A lone tryptophan marks one end of a largely hydrophobic, helical site on the target, a PE domain-containing protein from Micromonosporaceae. An 89-residue minibinder lies against this site, mainly through its third and fourth helices. Every complex described here is a computed model, and every binding outcome is a prediction rather than a measurement.

Target sequence: MPENRGEVRVVLDALENEALKWVELADLMADLRGTAGGLGLNPMSFFCGDPLTASRLSSAYDDIFTLVQTLLKDAEAEFDQIAGALRIARDEYDGSDRTTASAFVRIYGE

Starting binder sequence: SSEELRSALIRLRAALQSGELSNEEIADELEELLSEFIESSENEEAKEFAKILREFVKEYSGNISKARLSAVIEALMRLVELEMAEENQ

Computed backbone of the complex, before any changes:
């Protein structure tokens, strides 16, 4: 190649770099979920003199906790899936380019 | 106020659903509303949830999907409603 292989390498590197960004976001989501998990252990701040009000506030807090946990878990899974798809695309591009490069060399003989 | 913040979130949700604003514009506004909640809330646990949500929106960096934006809007709406319920104690 050298020029065709340089252009192919640039594309392969860009796809891998993009996949790595999504992996890092997935890792961040996992970290945020761990932090949020610690918050679910402290509902005592809602105990006041009115048991019915305390029960309502505790229930609302549990709903928020579940919503945030679900959001972060789903985002982590989505980001990992995107990274995986980008790496599959990279591998398909690399395979296609190798086939095209081989055909090109055969046709032009050099 | 909490009521004003709730009203802003309702309008933002409508803007997202209608396509009036791009996902990036919604994310920028949502980050501001999260910051307002964090600075005004007296509930430390609610603040920590909002900080987590703000980091989530910030790190998505303009590629955040409508589904994720909607989920954050709903989460912050719940936090605001919790704050309003506490204010009535």
């Amino acid at each position: 190649m050298p020029e065709n292989r340089g252009e192919v390498r640039v594309v392969l590197d860009a796809l891998e770099n993009e996949a790595l960004k999504w992996v890092e976001l997935a890792d961040l989501m996992a970290d945020l979920r761990g932090t949020a998990g610690g918050l679910g252990l402290n509902p005592m701040s809602f105990f006041c003199g009115d048991p019915l009000t305390a029960s309502r506030l505790s229930s609302a807090y549990d709903d928020i906790f579940t919503l945030v946990q679900t959001l972060l878990k789903d985002a982590e899974a989505e980001f990992d899936q995107i990274a995986g798809a980008l790496r599959i695309a990279r591998d398909e591009y690399d395979g296609s380019d190798r086939t095209t490069a081989s055909a090109f060399v055969r046709i032009y003989g050099e | 106020s909490s009521e004003e913040l709730r009203s802003a979130l309702i309008r933002l949700r409508a803007a997202l659903q209608s396509g009036e604003l791009s996902n990036e514009e919604i994310a920028d506004e949502l980050e501001e509303l999260l910051s307002e909640f964090i600075e005004s809330s007296e509930n430390e646990e609610a603040k920590e949830f909002a900080k987590i949500l703000r980091e989530f929106v910030k790190e998505y960096s303009g590629n955040i999907s409508k589904a994720r934006l909607s989920a954050v809007i709903e989460a912050l709406m719940r936090l605001v409603e919790l704050e309003m319920a506490e204010e009535n104690q």

Each variant makes one or more swaps in the binder and is compared with the parent, the best design up to that point.

## Histidine at 79

What does Leu79His do to the starting design?

Result: It is predicted to be very damaging. Leu79, in the binder's fourth helix, rests against target Ile64, whereas the variant has no reliable placement on the target. A polar ring probably suits this aliphatic neighbour poorly.

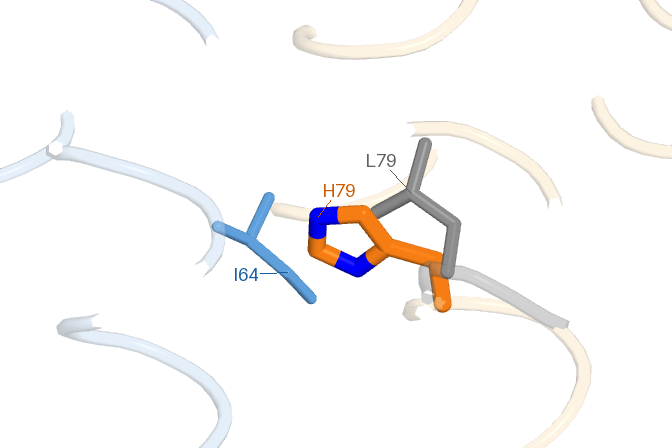
Leu79His overlaid on the parent's pose, with the old side chain gray, the new one orange and target Ile64 blue. Each close-up shows one of several predicted models, with close polar atoms joined by dashes; some don't hold up in repeat predictions, and the text doesn't count them.

## Asparagine at 60, isoleucine at 79

How does Tyr60Asn/Leu79Ile fare?

Result: This is a far poorer predicted binder. In the parent, third-helix Tyr60 meets target Trp22 and Phe79, and binder Leu79 meets target Ile64. The variant cannot be positioned with confidence. Lost hydrophobic surface at 60, altered branching at 79, or both could be responsible.

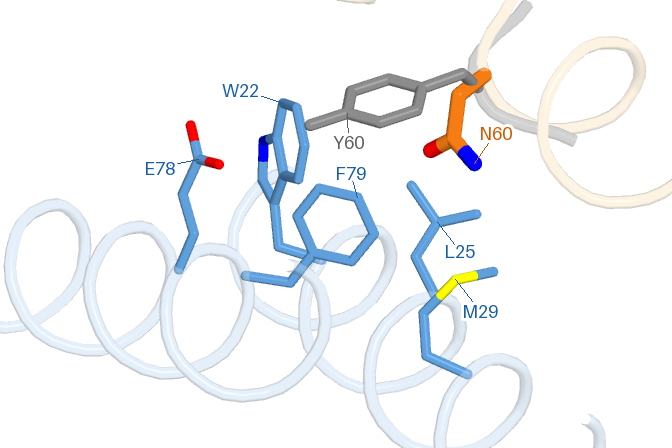
Tyr60Asn overlaid on the parent's pose, near target Trp22, Leu25, Met29 and Phe79.

## Leucine at 56, glutamate at 79

What follows from Phe56Leu/Leu79Glu?

Result: The pair is far inferior by the score, and its binding geometry is uncertain. Phe56, in the third helix, lies against target Met29, Leu71 and Ala75. Leucine may underfill that space, while glutamate would bring a charge beside target Ile64; the effects cannot be separated.

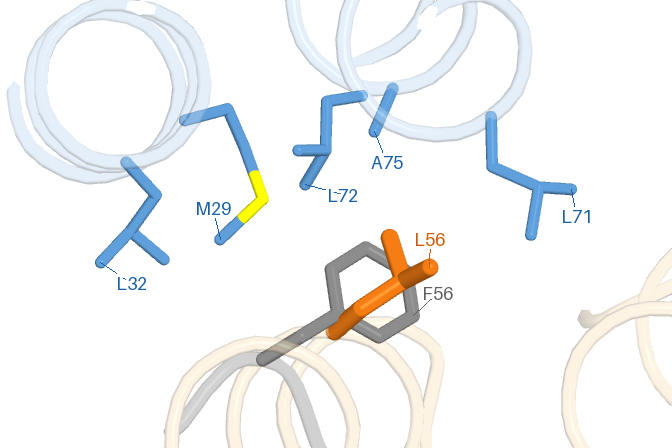
Phe56Leu among target Met29, Leu32, Leu71, Leu72 and Ala75.

## Glutamine at 74

What happens with Glu74Gln?

Result: The swap is predicted to be highly damaging. Glu74, in the fourth helix, only grazes target Leu67, yet its neutral counterpart yields no dependable complex. So faint a contact does not explain the loss.

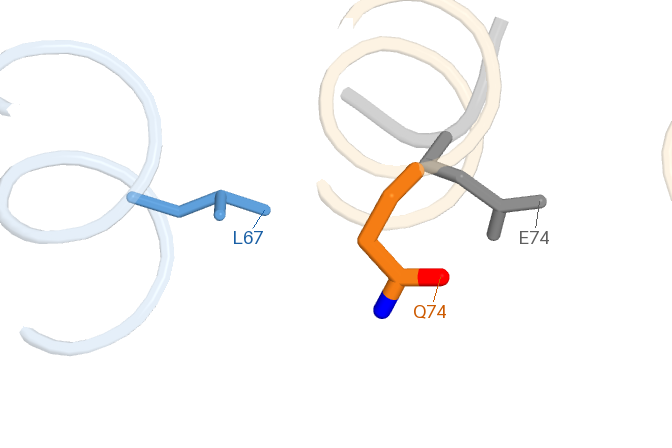
Glu74Gln beside target Leu67.

## Isoleucine at 75

How does Ala75Ile compare with the parent?

Result: It is a much poorer predicted binder, with no settled position on the target. Ala75 sits against target Leu67, and a bulkier, branched side chain may keep the fourth helix from lying close enough.

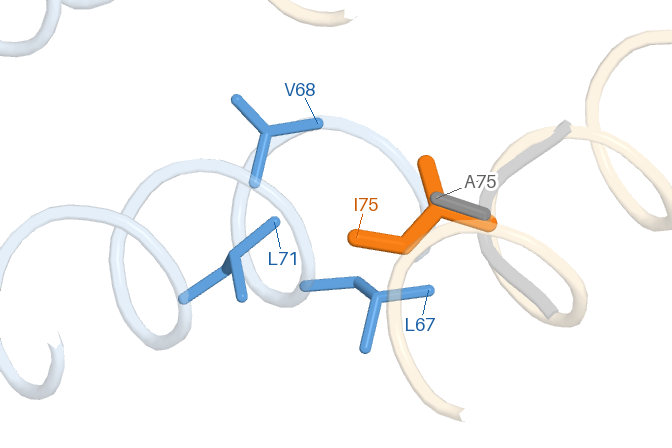
Ala75Ile overlaid on the parent's pose, by target Leu67, Val68 and Leu71.

## Glutamine at 53

What is the effect of Leu53Gln?

Result: By the score, the variant is far inferior. Third-helix Leu53 lightly brushes target Val68 and Leu71, and with glutamine the docking becomes uncertain. The leucine may support the binder's own hydrophobic core, where an amide would be costly to bury.

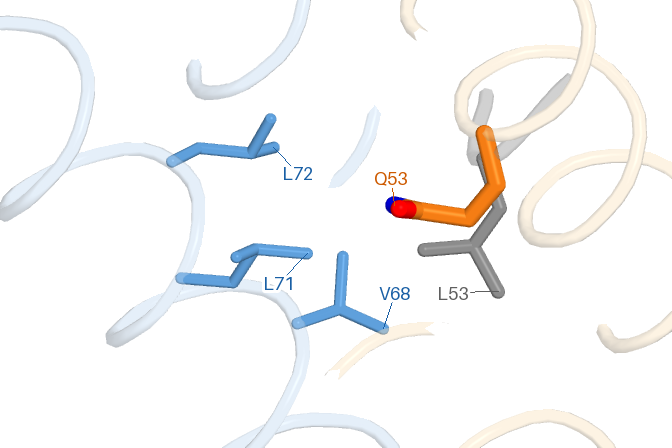
Leu53Gln overlaid on the parent's pose, near target Val68, Leu71 and Leu72.

## Tyrosine at 74

Where does Glu74Tyr leave the design?

Result: It is predicted to be severely damaging. The marginal contact with target Leu67 again explains little, and no trustworthy arrangement emerges. Both swaps at 74 remove a negative charge, which might matter to the binder itself. The starting design remains the parent.

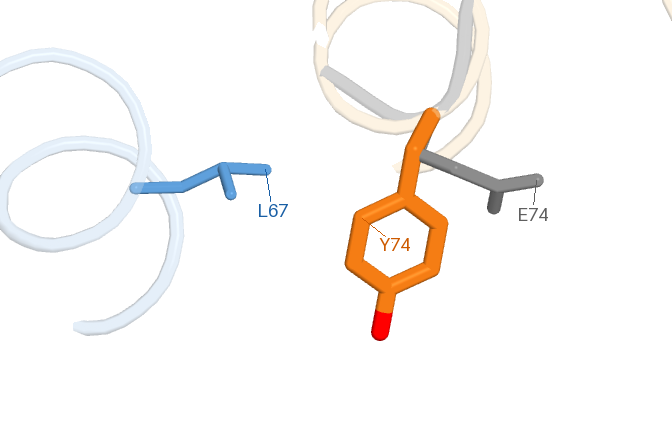
Glu74Tyr overlaid on the parent's pose, next to target Leu67.

## Glutamine at 48, leucine at 60

What comes of Glu48Gln/Tyr60Leu?

Result: This is a far better predicted binder, and it becomes the parent. Gln48 keeps the contact that glutamate makes with target Leu39. Leu60 retains target Phe79 but exchanges Trp22 for Leu25 and Met29, nonpolar side chains that plausibly fit leucine better than a long, hydroxyl-tipped ring.

Elsewhere, binder Phe56 gains target Leu72, and binder Arg68 shifts its packing from target Asp74 to Leu71 and Ala75. This suggests a snugger fit, though neither swap can take sole credit.

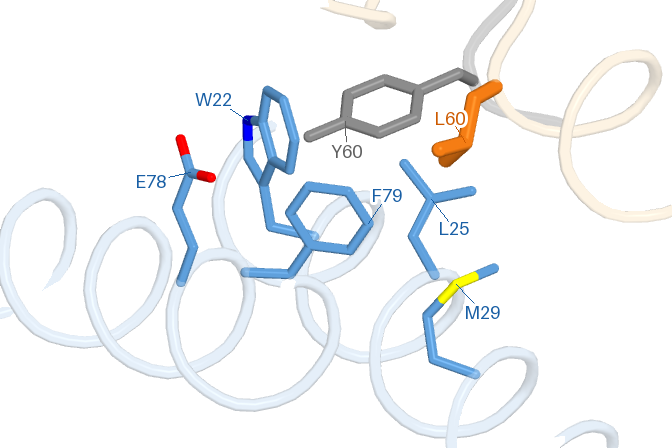
Tyr60Leu among target Trp22, Leu25, Met29 and Phe79.

## Tyrosine at 49

Does Phe49Tyr change the prediction?

Result: The swap is predicted to be tolerated, with no clear gain, and is not kept. The third-helix ring still touches target Leu39, Ile64, Phe65 and Val68, although it loses Tyr61. Preserving most of the aromatic packing appears sufficient.

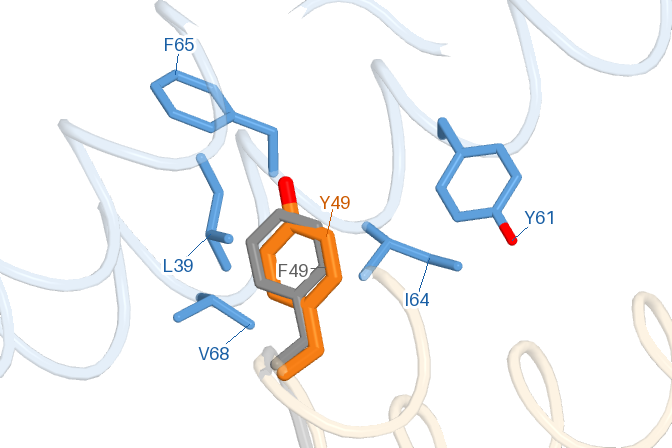
Phe49Tyr surrounded by target Leu39, Tyr61, Ile64, Phe65 and Val68.

## Phenylalanine at 52

How does the design respond to Ile52Phe?

Result: It becomes a much poorer predicted binder. Ile52, in the third helix, nestles against target Leu32, Thr35 and Ala36, while the variant finds no convincing fit. A rigid ring is probably too large for this spot.

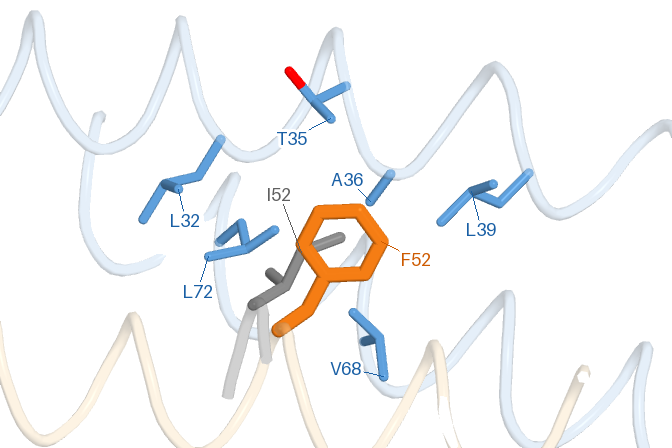
Ile52Phe facing target Leu32, Thr35, Ala36 and their neighbours.

## Leucine at 43, isoleucine at 72

What do Asn43Leu/Val72Ile do together?

Result: The variant is about level by the score, so the parent stays. Loop residue Asn43 forms a hydrogen bond with target Tyr61, whereas Leu43 makes no lasting contact. In the fourth helix, Ile72 settles against target Leu71, which valine scarcely reaches. The loss and gain may cancel, or both may be minor.

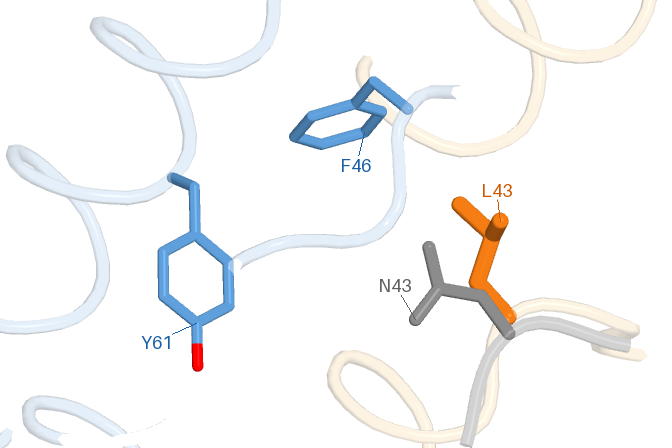
Asn43Leu near target Phe46 and Tyr61.

## Tyrosine at 60, alanine at 78

How does Leu60Tyr/Arg78Ala turn out?

Result: The pair is predicted to be strongly damaging. Tyr60 holds on to target Phe79 but loses Leu25 and Met29, and binder Arg68 again leans on target Asp74. Ala78, like the arginine it replaces, touches target Ile64. The pattern supports a preference for leucine at 60, but shortening residue 78 may also contribute.

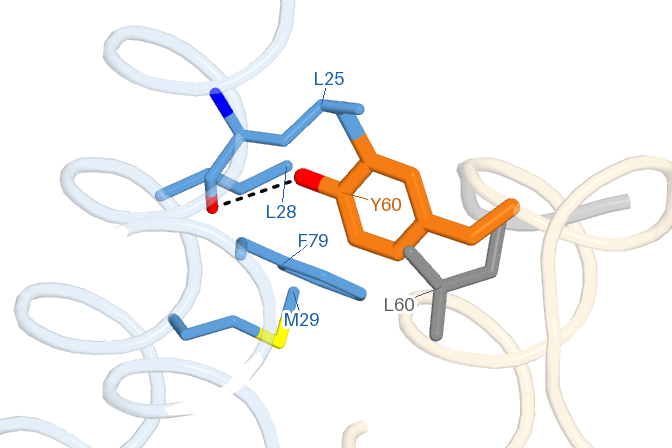
Leu60Tyr with target Leu25, Leu28, Met29 and Phe79.

## Valine at 71, lysine at 82

What is the outcome of Ala71Val/Leu82Lys?

Result: Far inferior by the score, this variant lacks a well-defined binding mode. In the parent's fourth helix, Ala71 skims target Leu67 and Leu71, and Leu82 lies against target Phe46, Leu57 and Tyr61. A charge in that hydrophobic patch is a plausible cause, as is crowding by valine.

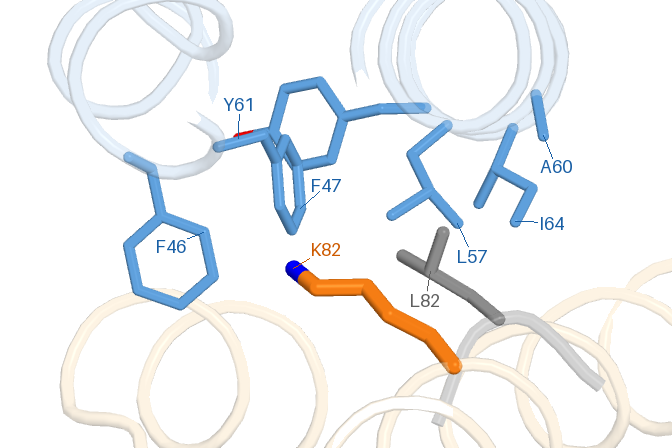
Leu82Lys amid target Phe46, Leu57, Ala60, Tyr61 and Ile64.

## Leucine at 46

How does Ala46Leu fare?

Result: It is predicted to be advantageous and is carried into the new parent. Ala46, early in the third helix, hardly reaches target Tyr61, but leucine packs against it. Binder Leu82 also gains target Ala60. The longer side chain probably helps by covering more of the aromatic surface.

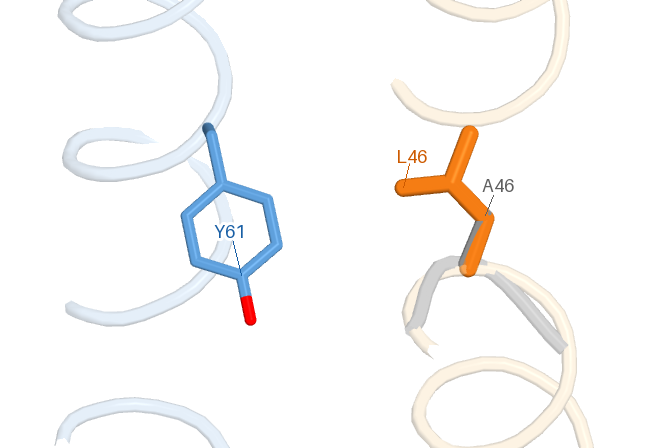
Ala46Leu beside target Tyr61.

## Alanine at 52, aspartate at 68

What happens with Ile52Ala/Arg68Asp?

Result: The combination makes a far poorer predicted binder. Ala52 loses target Thr35 and only brushes Leu32 and Ala36. Arg68, in the fourth helix, lies along target Leu71 and Ala75 and forms a salt bridge with Glu78; aspartate instead puts a like charge near that glutamate. Both a packing gap and repulsion may contribute.

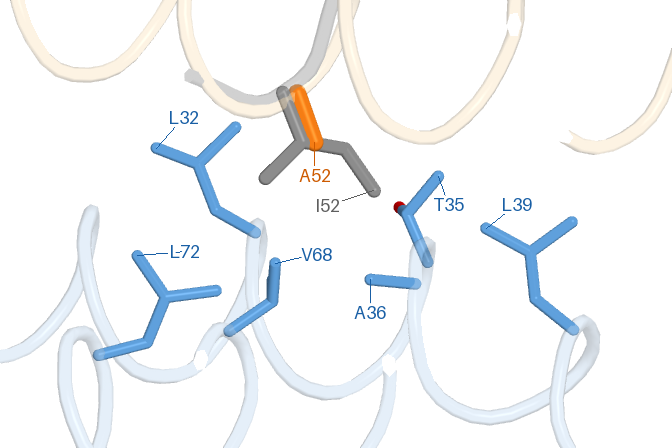
Ile52Ala opposite target Leu32, Thr35, Ala36 and their neighbours.

## Tyrosine at 49 alongside leucine at 46

What does Phe49Tyr do now that the parent carries Leu46?

Result: It is again predicted to be tolerated, and the parent is unchanged. Tyr49 loses target Tyr61 while keeping its other partners. Binder Asn43 and Glu86 gain hydrogen bonds to that target tyrosine, binder Ala75 gains target Leu67, and binder Leu82 loses target Leu57. These shifts bring no evident net benefit.

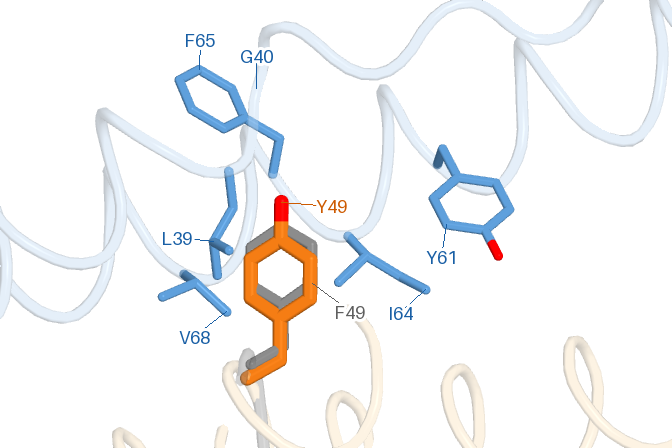
Phe49Tyr with target Leu39, Gly40, Tyr61, Ile64, Phe65 and Val68.

## The resulting design

The best design carries Ala46Leu/Glu48Gln/Tyr60Leu. It is a far better predicted binder than the start, with a confidently modelled interface.

Final binder sequence: SSEELRSALIRLRAALQSGELSNEEIADELEELLSEFIESSENEELKQFAKILREFVKELSGNISKARLSAVIEALMRLVELEMAEENQ

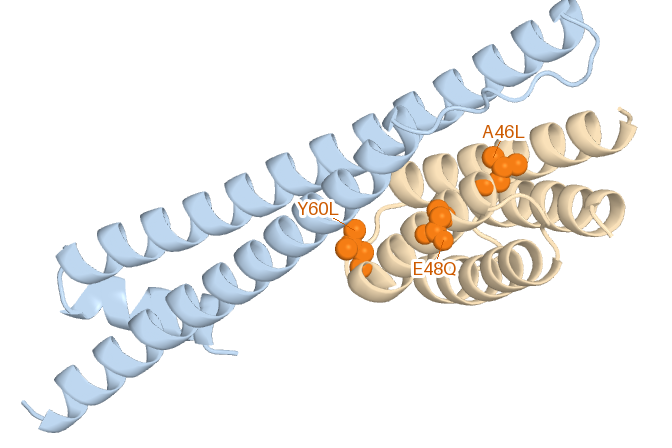
The whole final complex, with the target pale blue, the binder pale orange and the side chains that differ from the start as orange spheres.

## What does this target want from a binder?

The predictions favor a hydrophobic stripe of well-sized side chains along the binder's third helix. Leucine at 46 covers target Tyr61, phenylalanine or tyrosine at 49 fills the space by target Leu39 and Phe65, and isoleucine at 52 fits against target Leu32 and Ala36. Further along, phenylalanine at 56 spans target Met29 and Leu71, and leucine at 60, favored together with glutamine at 48, meets target Met29 and Phe79.

On the fourth helix, they favor keeping a small alanine at 75, leucines at 79 and 82 near target Ile64, and arginine at 68 opposite target Glu78. The evidence for binder positions 56, 60, 68 and 82 comes from paired swaps and is less certain.

The predictions argue against polar or charged replacements for the binder's leucines at 53, 79 and 82, extra bulk at 52 or 75, and a negative charge facing target Glu78. They also discourage treating light contact as freedom to swap: binder Leu53 and Glu74 hardly meet the target, yet every replacement tried there is predicted to be very damaging.